# Substitutions in an antibody Fv modelled against FK506-binding protein 4

The target is the FKBP-type PPIase domain of FK506-binding protein 4 from Dictyostelium discoideum.

Target sequence: GKKVGVKYIGKLTNGKTFDSSLRTPFTFRIGIREVIRGWDIGVASMKVGGKRRLTIPADLAYGRSGAPPSIPPNATLIFDVELVSCA

Starting Fv, numbered sequentially along each chain: VH: QVQLVQSGAEVKKPGSSVKVSCKASGGTDDSYIISWVRQAPGQGLEWMGGIFPIFGLTNYAQKFQGRVTITADESTSTAYMELSSLRSEDTAVYYCARNNYLQEFFAFWGQGTLVTVSS VL: DIQMTQSPSSLSASVGDRVTITCRASQSVGDVLNWYQQKPGKAPKLLIYAADVLESGVPSRFSGSGSGTDFTLTISSLQPEDFATYYCQQMISSPFTFGQGTKVEIK

Folding the sequences together gives this model.
């Protein structure tokens, strides 16, 4: 439920970048499904200043629907994340 | 926190075009989607499409494909929706809404822009 | 397209009543189902996301439930400020479609 700020870059398994927030942290409340389930799991244990690579299977991301325009159906997502704040 | 301010009401003739702006303030996220949702008088909400400005990628509802153009100017934090070949059925309040790409809900909405199409 | 059907289209209720609004999707949307409140002349306001999670600042008398195709918004004890139109919305698949709305009026 705490508010976190995360810098990230997200790529498909073929290396294509589908999303990023490298200049400005993305701020959200962790653990309450504001984001995809793989993020709630993978970011919850991070400490401020931490960096992590998350490999998130489609079942913990956008499933068979994907997320147009950038994420196709059944995509595994690879995120490099940095936790920059936790309040 | 993010605030979305839209351009003022417009009165248009059939066959013309309208361009509505949506300026964000208070938001600093690099990644966001701006969507456009309209509501005809006495009717429900209808998603028209959206833009992912980082990559300039758009996604339009099929109903509006060919008539709607959504653009963004990141230097001014402003998104635009242009609807062409206006008909009386396009009379509606047009809303912009914003979310991060990773979020599947519209938490932030503009105040709405009334577009009236009359002969 | 995923069609969202709300029931009822309108209802009249008294302050203090329990109000239940249903939303049915034409195919599974998992839990990617949102509820919005809209008062006349105002933009929609997010109440509930992910089927059952209350947005910050939303009173606890609002609750959501359901998954897949059948969803419910409940107001446990209706207050004067709750007279509005309520919309469900799926955001699992583009186009992101809304239900037709349910108008809640004072009896």
């Amino acid at each position: 439920g705490k508010k976190v700020g995360v810098k990230y870059i997200g790529k498909l398994t073929n290396g294509k970048t589908f999303d990023s927030s490298l200049r400005t942290p993305f701020t959200f409340r962790i653990g309450i499904r504001e984001v995809i389930r793989g993020w709630d799991i993978g970011v919850a244990s991070m400490k401020v200043g931490g960096k992590r690579r998350l490999t998130i299977p489609a079942d913990l991301a956008y499933g068979r629907s994907g997320a147009p325009p950038s994420i196709p159906p059944n995509a595994t997502l690879i995120f490099d994340v940095e936790l920059v704040s936790c309040a | 926190q993010v605030q979305l301010v839209q351009s003022g009401a417009e009165v248009k003739k059939p066959g013309s075009s309208v361009k509505v702006s949506c300026k964000a303030s208070g938001g600093t996220d690099d990644s966001y989607i701006i969507s456009w949702v309209r509501q005809a008088p006495g009717q429900g909400l209808e998603w028209m499409g959206g833009i992912f400005p980082i990559f300039g990628l758009t996604n339009y509802a099929q109903k509006f494909q060919g008539r709607v153009t959504i653009t963004a100017d990141e230097s001014t934090s402003t998104a635009y929706m242009e609807l062409s070949s206006l008909r009386s059925e396009d009379t509606a309040v047009y809303y912009c809404a914003r979310n991060n790409y990773l979020q599947e809900f519209f938490a932030f909405w503009g105040q709405g822009t009334l577009v009236t199409v009359s002969s | 397209d995923i069609q969202m059907t709300q029931s009822p289209s309108s209802l009249s209720a008294s302050v203090g009543d329990r109000v239940t609004i249903t939303c049915r999707a034409s195919q599974s949307v998992g839990d990617v189902l949102n509820w919005y409140q809209q008062k006349p002349g105002k933009a929609p306001k997010l109440l509930i996301y992910a089927a059952d999670v209350l947005e910050s600042g939303v009173p606890s008398r609002f609750s959501g439930s359901g998954s897949g195709t059948d969803f419910t918004l409940t107001i446990s004890s209706l207050q004067p400020e709750d007279f509005a139109t309520y919309y469900c919305q799926q955001m699992i698949s583009s186009p992101f479609t809304f239900g037709q709305g349910t108008k809640v009026e004072i009896k």

All structures and binding effects described here are computed predictions rather than measurements.

(1) The heavy-chain variant D30P is predicted to be strongly affinity-lowering. In CDR-H1, Asp30 forms a salt bridge with target Arg23 and hydrogen-bonds to the target backbone from Leu22 to Thr24. Proline can do neither and restricts the loop, which may explain why no reliable complex emerges. The starting design remains the template, the best design so far and the basis of the next variant.

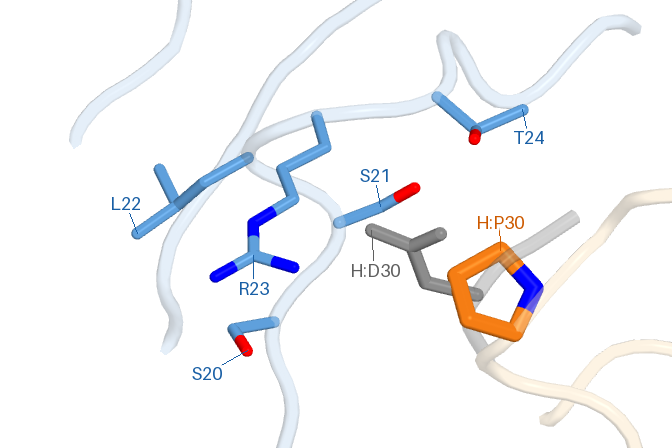
Heavy-chain D30P near target Ser20 to Thr24, with the old side chain in gray, the new one in orange and target residues in blue. Here and below, any dashes link polar atoms that lie close in one sampled model; the text follows the consensus of the predictions, so the two can differ.

(2) Were the binder to take on heavy-chain L102F, the expected result would be a large loss of binding. Leu102 of CDR-H3 sits in an aromatic pocket formed by target Tyr8, Phe26, Trp39 and Phe79. The variant cannot be placed with confidence, suggesting that a rigid ring is too bulky here. Leucine is kept.

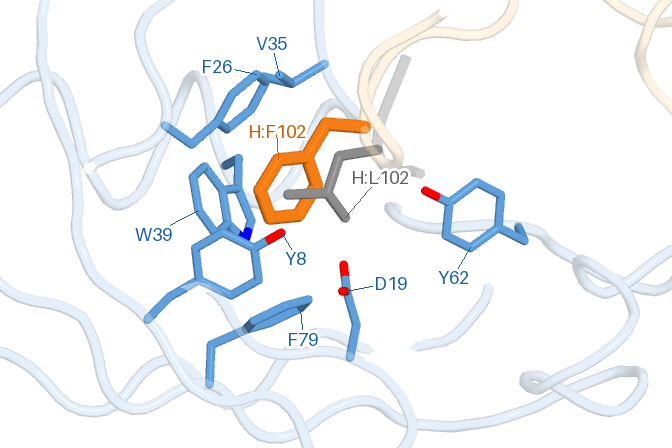
Heavy-chain L102F laid onto the earlier design's pose, among target Tyr8, Phe26, Trp39 and Phe79.

(3) The predicted effect of heavy-chain E104R/light-chain I92Y on binding is positive. In CDR-H3, Arg104 rests against target Tyr62, as the glutamate does. In CDR-L3, Ile92 only grazes target Ser65 and Gly66, whereas Tyr92 lies against Ser65 and hydrogen-bonds to it through its own backbone. Elsewhere, light-chain Ala50 gains a hydrogen bond to target Arg33, and heavy-chain Ser31 loses one to target Tyr8. Neither substitution can be credited alone, and both enter the template.

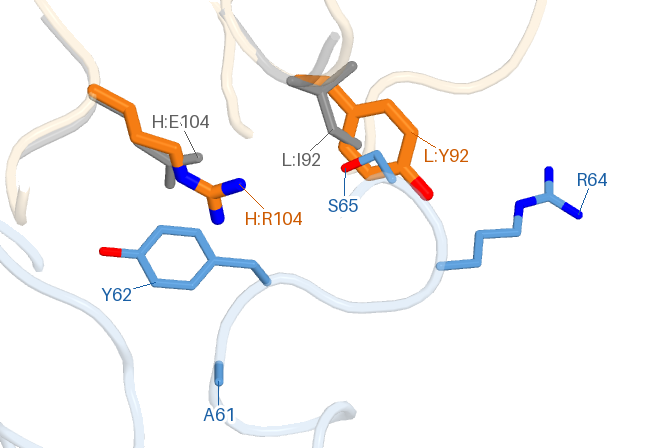
Heavy-chain E104R/light-chain I92Y with target Ala61, Tyr62, Arg64 and Ser65.

(4) Due to heavy-chain D30T/L57V, the modelled interaction is undermined. Thr30 merely brushes target Ser21 and Thr24, giving up the aspartate's salt bridge and hydrogen bonds, and the backbone of heavy-chain Leu102 loses its bond to target Tyr62. Val57 in CDR-H2 preserves the contact with target Pro69, so D30T is the likelier cause, although it is not tested alone. Neither is retained.

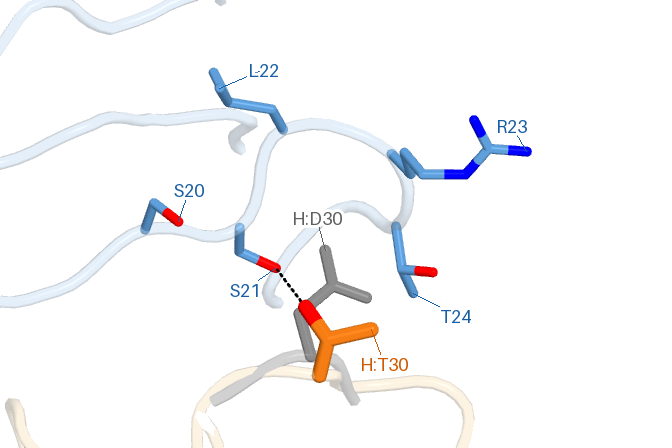
Heavy-chain D30T beside target Ser20 to Thr24.

(5) In the heavy-chain S31W variant, predicted binding is far weaker than in the template. The small Ser31 of CDR-H1 hydrogen-bonds to target Asp19. Tryptophan removes that hydroxyl and probably crowds the site, and no dependable binding mode is found. Serine stays.

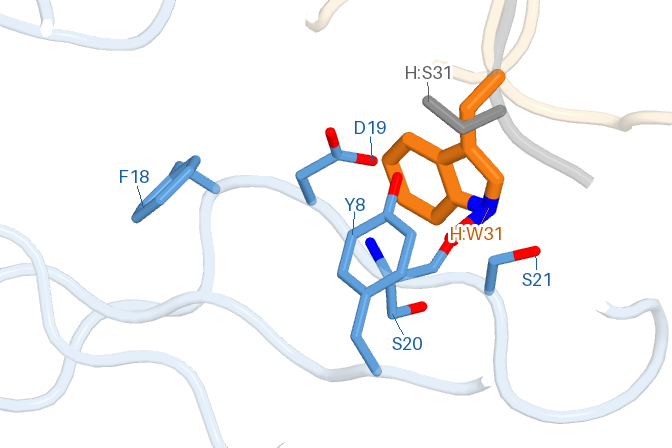
Heavy-chain S31W with target Tyr8 and Phe18 to Ser21.

(6) When it comes to heavy-chain F52S, computed binding gets worse. Phe52 of CDR-H2 contacts target Asp19 and Pro69, while serine reaches only Pro69. Heavy-chain Asp30 also loses its hydrogen bonds to the backbone of target Leu22 and Arg23. Gains elsewhere, such as heavy-chain Leu102 meeting target Val35, apparently do not compensate, and the template keeps its ring.

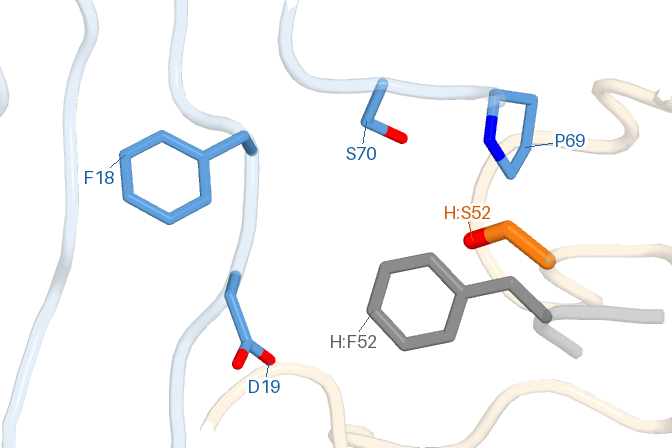
Heavy-chain F52S with target Phe18, Asp19, Pro69 and Ser70.

(7) The light-chain variant D52S/E55Y is predicted to be affinity-preserving. In CDR-L2, Ser52 gives up the aspartate's salt bridge with target Arg33, while position 55 has no persistent contact in either the template or the variant. The bridge therefore seems dispensable, at least in this pairing. The template is unchanged.

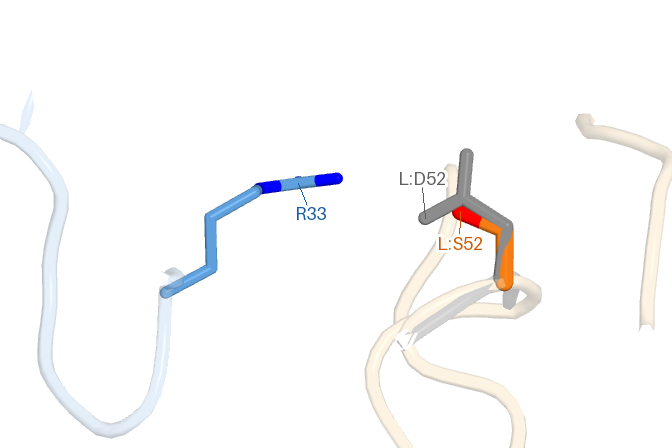
Light-chain D52S beside target Arg33.

(8) Were the binder to take on light-chain S94K, essentially no change in binding would be expected. The longer lysine turns a glancing CDR-L3 contact with target Pro68 into steady packing, and heavy-chain Asp29 and Phe55 pick up target Phe26 and Asp19, respectively. These additions bring no evident benefit, and the substitution is set aside.

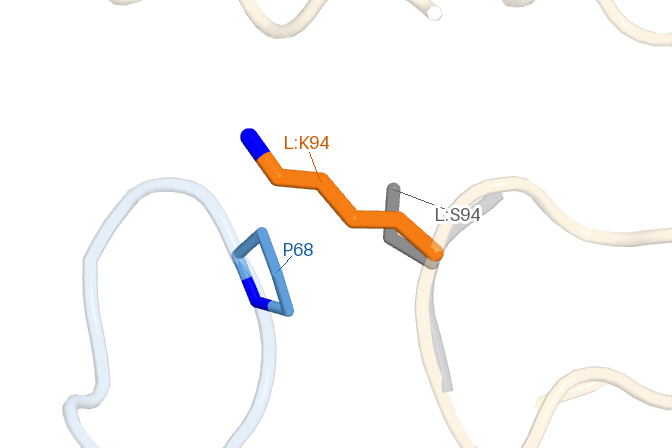
Light-chain S94K beside target Pro68.

(9) The computed effect of heavy-chain N100Y on binding is negative. Both side chains lie against target Phe26 from CDR-H3. Despite new contacts with target Ile36 and Arg29 elsewhere, hydrogen bonds are lost from heavy-chain Asp30 to target Thr24 and from heavy-chain Leu102 to target Tyr62. The ring may shift how the binder sits, and it is not adopted.

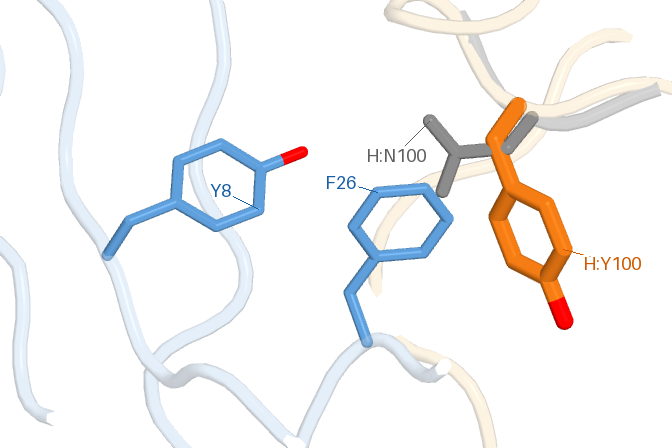
Heavy-chain N100Y with target Tyr8 and Phe26.

(10) With heavy-chain N59Q, the modelled interaction is essentially undisturbed. An extra methylene lets this CDR-H2 residue settle against target Pro68, which asparagine only skims. As in variant 8, closer packing on this proline appears to add little, and asparagine remains.

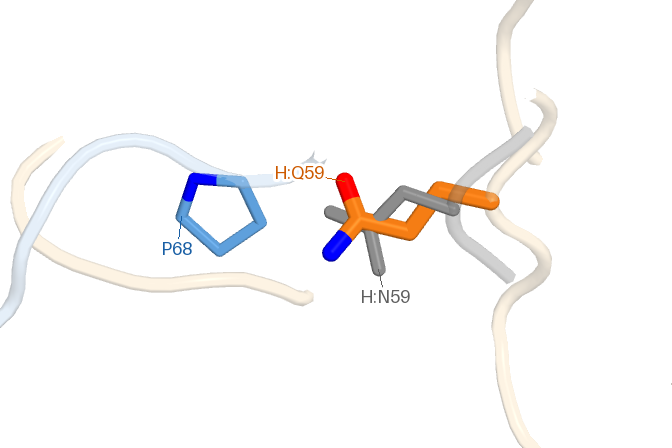
Heavy-chain N59Q beside target Pro68.

(11) In the heavy-chain R104Y variant, binding is predicted to be much weaker than in the template. Arg104 leans on target Tyr62, but tyrosine in its place yields no trustworthy complex. Since glutamate and arginine are both accommodated, a flexible, unbranched stem may matter more than the sign of the charge. Arginine is retained.

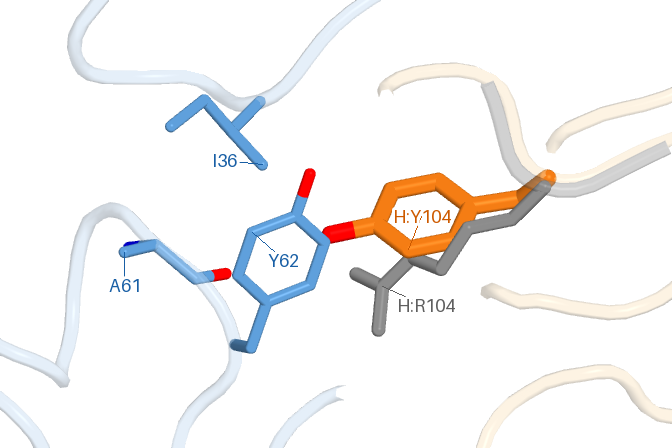
Heavy-chain R104Y with target Ile36, Ala61 and Tyr62.

(12) As for heavy-chain N100F, predicted binding gets worse. Phenylalanine keeps the asparagine's contact with target Phe26 and adds target Tyr8, yet heavy-chain Asp30 loses its packing on target Ser21 and its bonds to the backbone of target Leu22 and Thr24. Both aromatic substitutions at position 100 thus seem to disturb CDR-H1. The template stands.

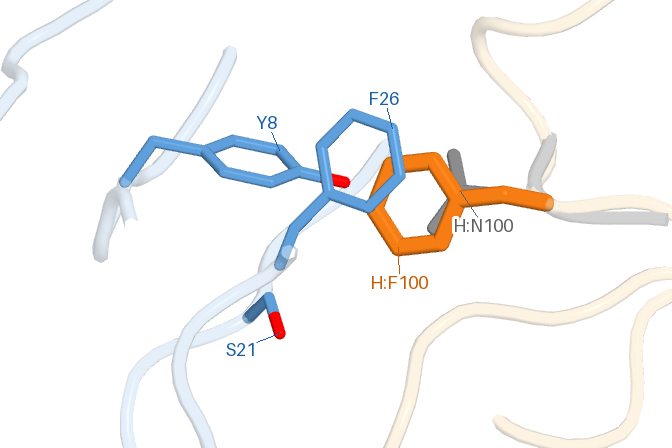
Heavy-chain N100F with target Tyr8, Ser21 and Phe26.

(13) The heavy-chain variant I54Q is predicted to be affinity-enhancing. Ile54 of CDR-H2 hardly reaches target Asp19 and Ser20, whereas glutamine fits against Ser20 and hydrogen-bonds to both its side chain and its backbone. An amide plausibly suits this polar patch well enough to outweigh the lost bond between heavy-chain Leu102 and target Tyr62. The variant becomes the template.

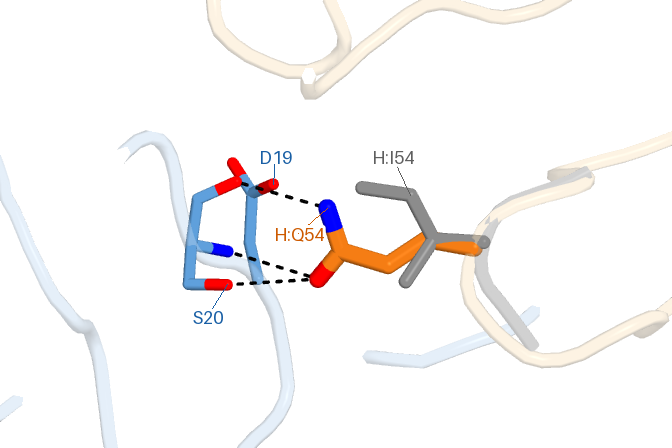
Heavy-chain I54Q with target Asp19 and Ser20.

(14) Were the binder to take on heavy-chain S31I, the predicted result would be a severe loss of binding. In the current template, Ser31 hydrogen-bonds to target Tyr8 and Asp19, which isoleucine's side chain cannot do. As with tryptophan, no convincing complex forms, pointing to a need for a small polar residue. Serine is kept.

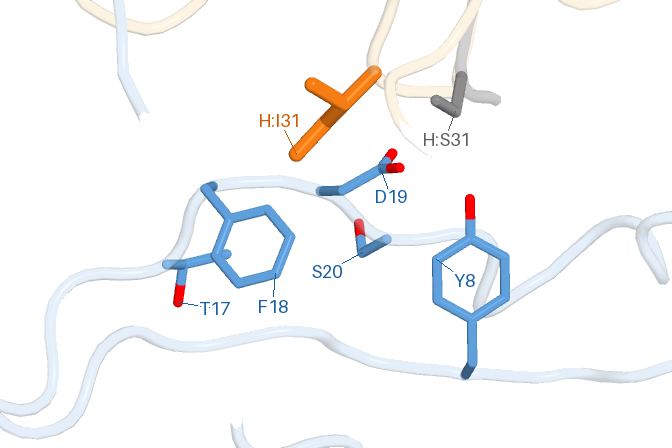
Heavy-chain S31I with target Tyr8 and Thr17 to Ser20.

(15) The modelled effect of heavy-chain D29Q/L102I on binding is negative. Position 29 of CDR-H1 stays at the fringe of target Thr24 and Pro25, although neighbouring heavy-chain Thr28 loses its bond to Thr24. Ile102 keeps target Phe26 and Trp39 and gains Val35, but loses Tyr8 and Phe79. Branching nearer the backbone may fill the pocket less well, though the two substitutions cannot be separated. Neither is carried forward.

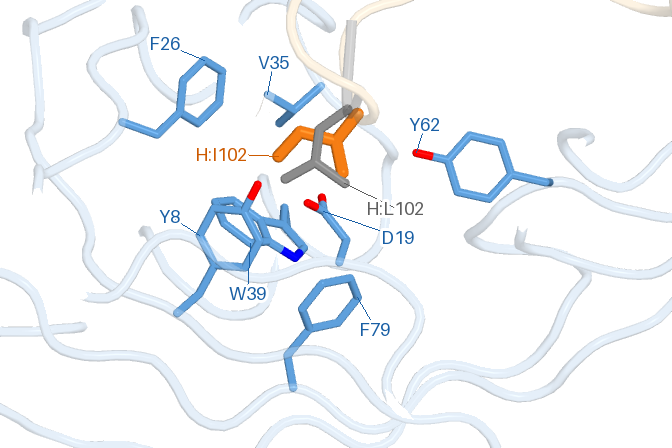
Heavy-chain L102I among target Tyr8, Phe26, Val35, Trp39 and Phe79.

(16) With light-chain V53R, the computed interaction is largely undisturbed. Val53 of CDR-L2 makes only marginal contact with target Ile32 and Arg33. Arginine packs against Ile32 but brings a like charge close to Arg33, and the two effects may cancel. Valine stays.

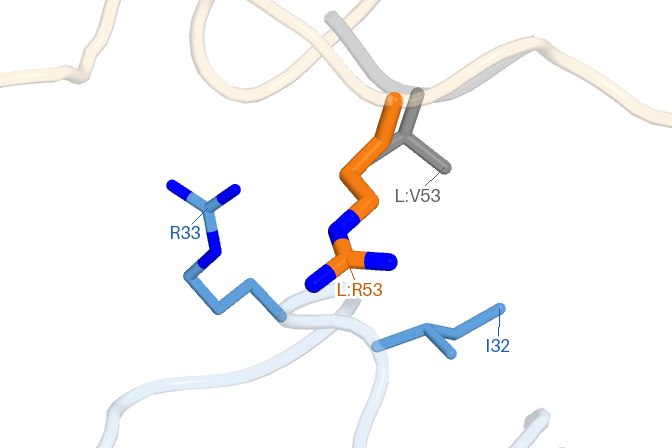
Light-chain V53R with target Ile32 and Arg33.

(17) In the heavy-chain Y101L variant, predicted binding is stronger than in the template. Tyr101 of CDR-H3 hydrogen-bonds to the backbone of target Ala67, Ser70 and Ile71. Leucine forfeits these bonds but still contacts target Asp19 and Ile71, adds target Phe18, and bonds through its backbone to target Tyr62. New hydrogen bonds also join heavy-chain Asn59 to the backbone of target Pro68, and heavy-chain Asn100 to target Tyr8. The smaller hydrophobic residue may let the surrounding loops seat better, and it is adopted.

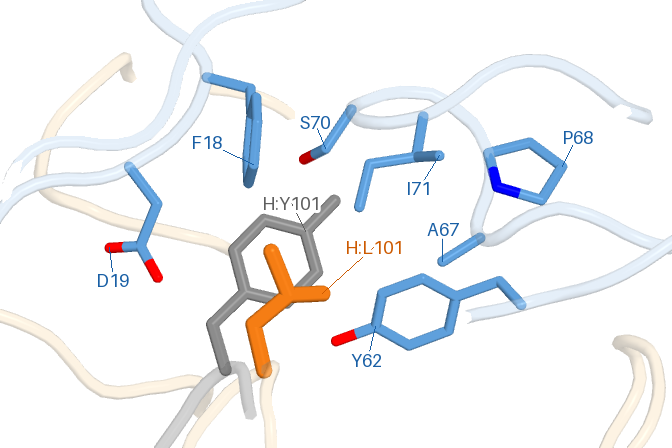
Heavy-chain Y101L with target Phe18, Asp19, Tyr62, Ala67, Ser70 and Ile71.

The best design overall combines heavy-chain I54Q/Y101L/E104R with light-chain I92Y. Its interface is modelled with confidence, and it is predicted to bind far better than the starting Fv.

Final sequence: VH: QVQLVQSGAEVKKPGSSVKVSCKASGGTDDSYIISWVRQAPGQGLEWMGGIFPQFGLTNYAQKFQGRVTITADESTSTAYMELSSLRSEDTAVYYCARNNLLQRFFAFWGQGTLVTVSS VL: DIQMTQSPSSLSASVGDRVTITCRASQSVGDVLNWYQQKPGKAPKLLIYAADVLESGVPSRFSGSGSGTDFTLTISSLQPEDFATYYCQQMYSSPFTFGQGTKVEIK

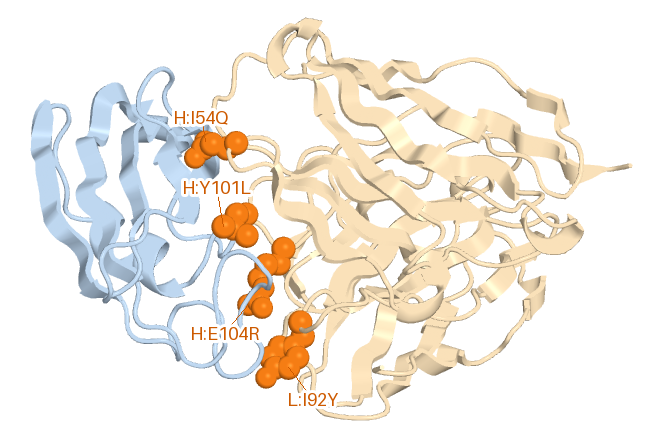
The whole final complex, with the target in pale blue, the binder in pale orange and side chains that differ from the start as orange spheres.

The predictions favor an interface carried mainly by the heavy chain. In CDR-H3, they favor leucine at 102 for the target's aromatic pocket, leucine at 101 against target Phe18 and Ile71, and the compact, polar asparagine at 100. A flexible side chain at 104 suits target Tyr62, with arginine favored jointly with light-chain Tyr92 at target Ser65.

Along the target's stretch from Asp19 to Thr24, the predictions favor hydrogen-bonding partners on the heavy chain: aspartate at 30, serine at 31 and glutamine at 54, supported by a phenylalanine ring at 52. They are largely indifferent to extra packing on target Pro68 and to the light-chain substitutions tried near target Arg33. They disfavor aromatic rings at heavy-chain 100, 102 and 104, bulky hydrophobic residues at heavy-chain 31, and removal of the heavy-chain Asp30 carboxylate.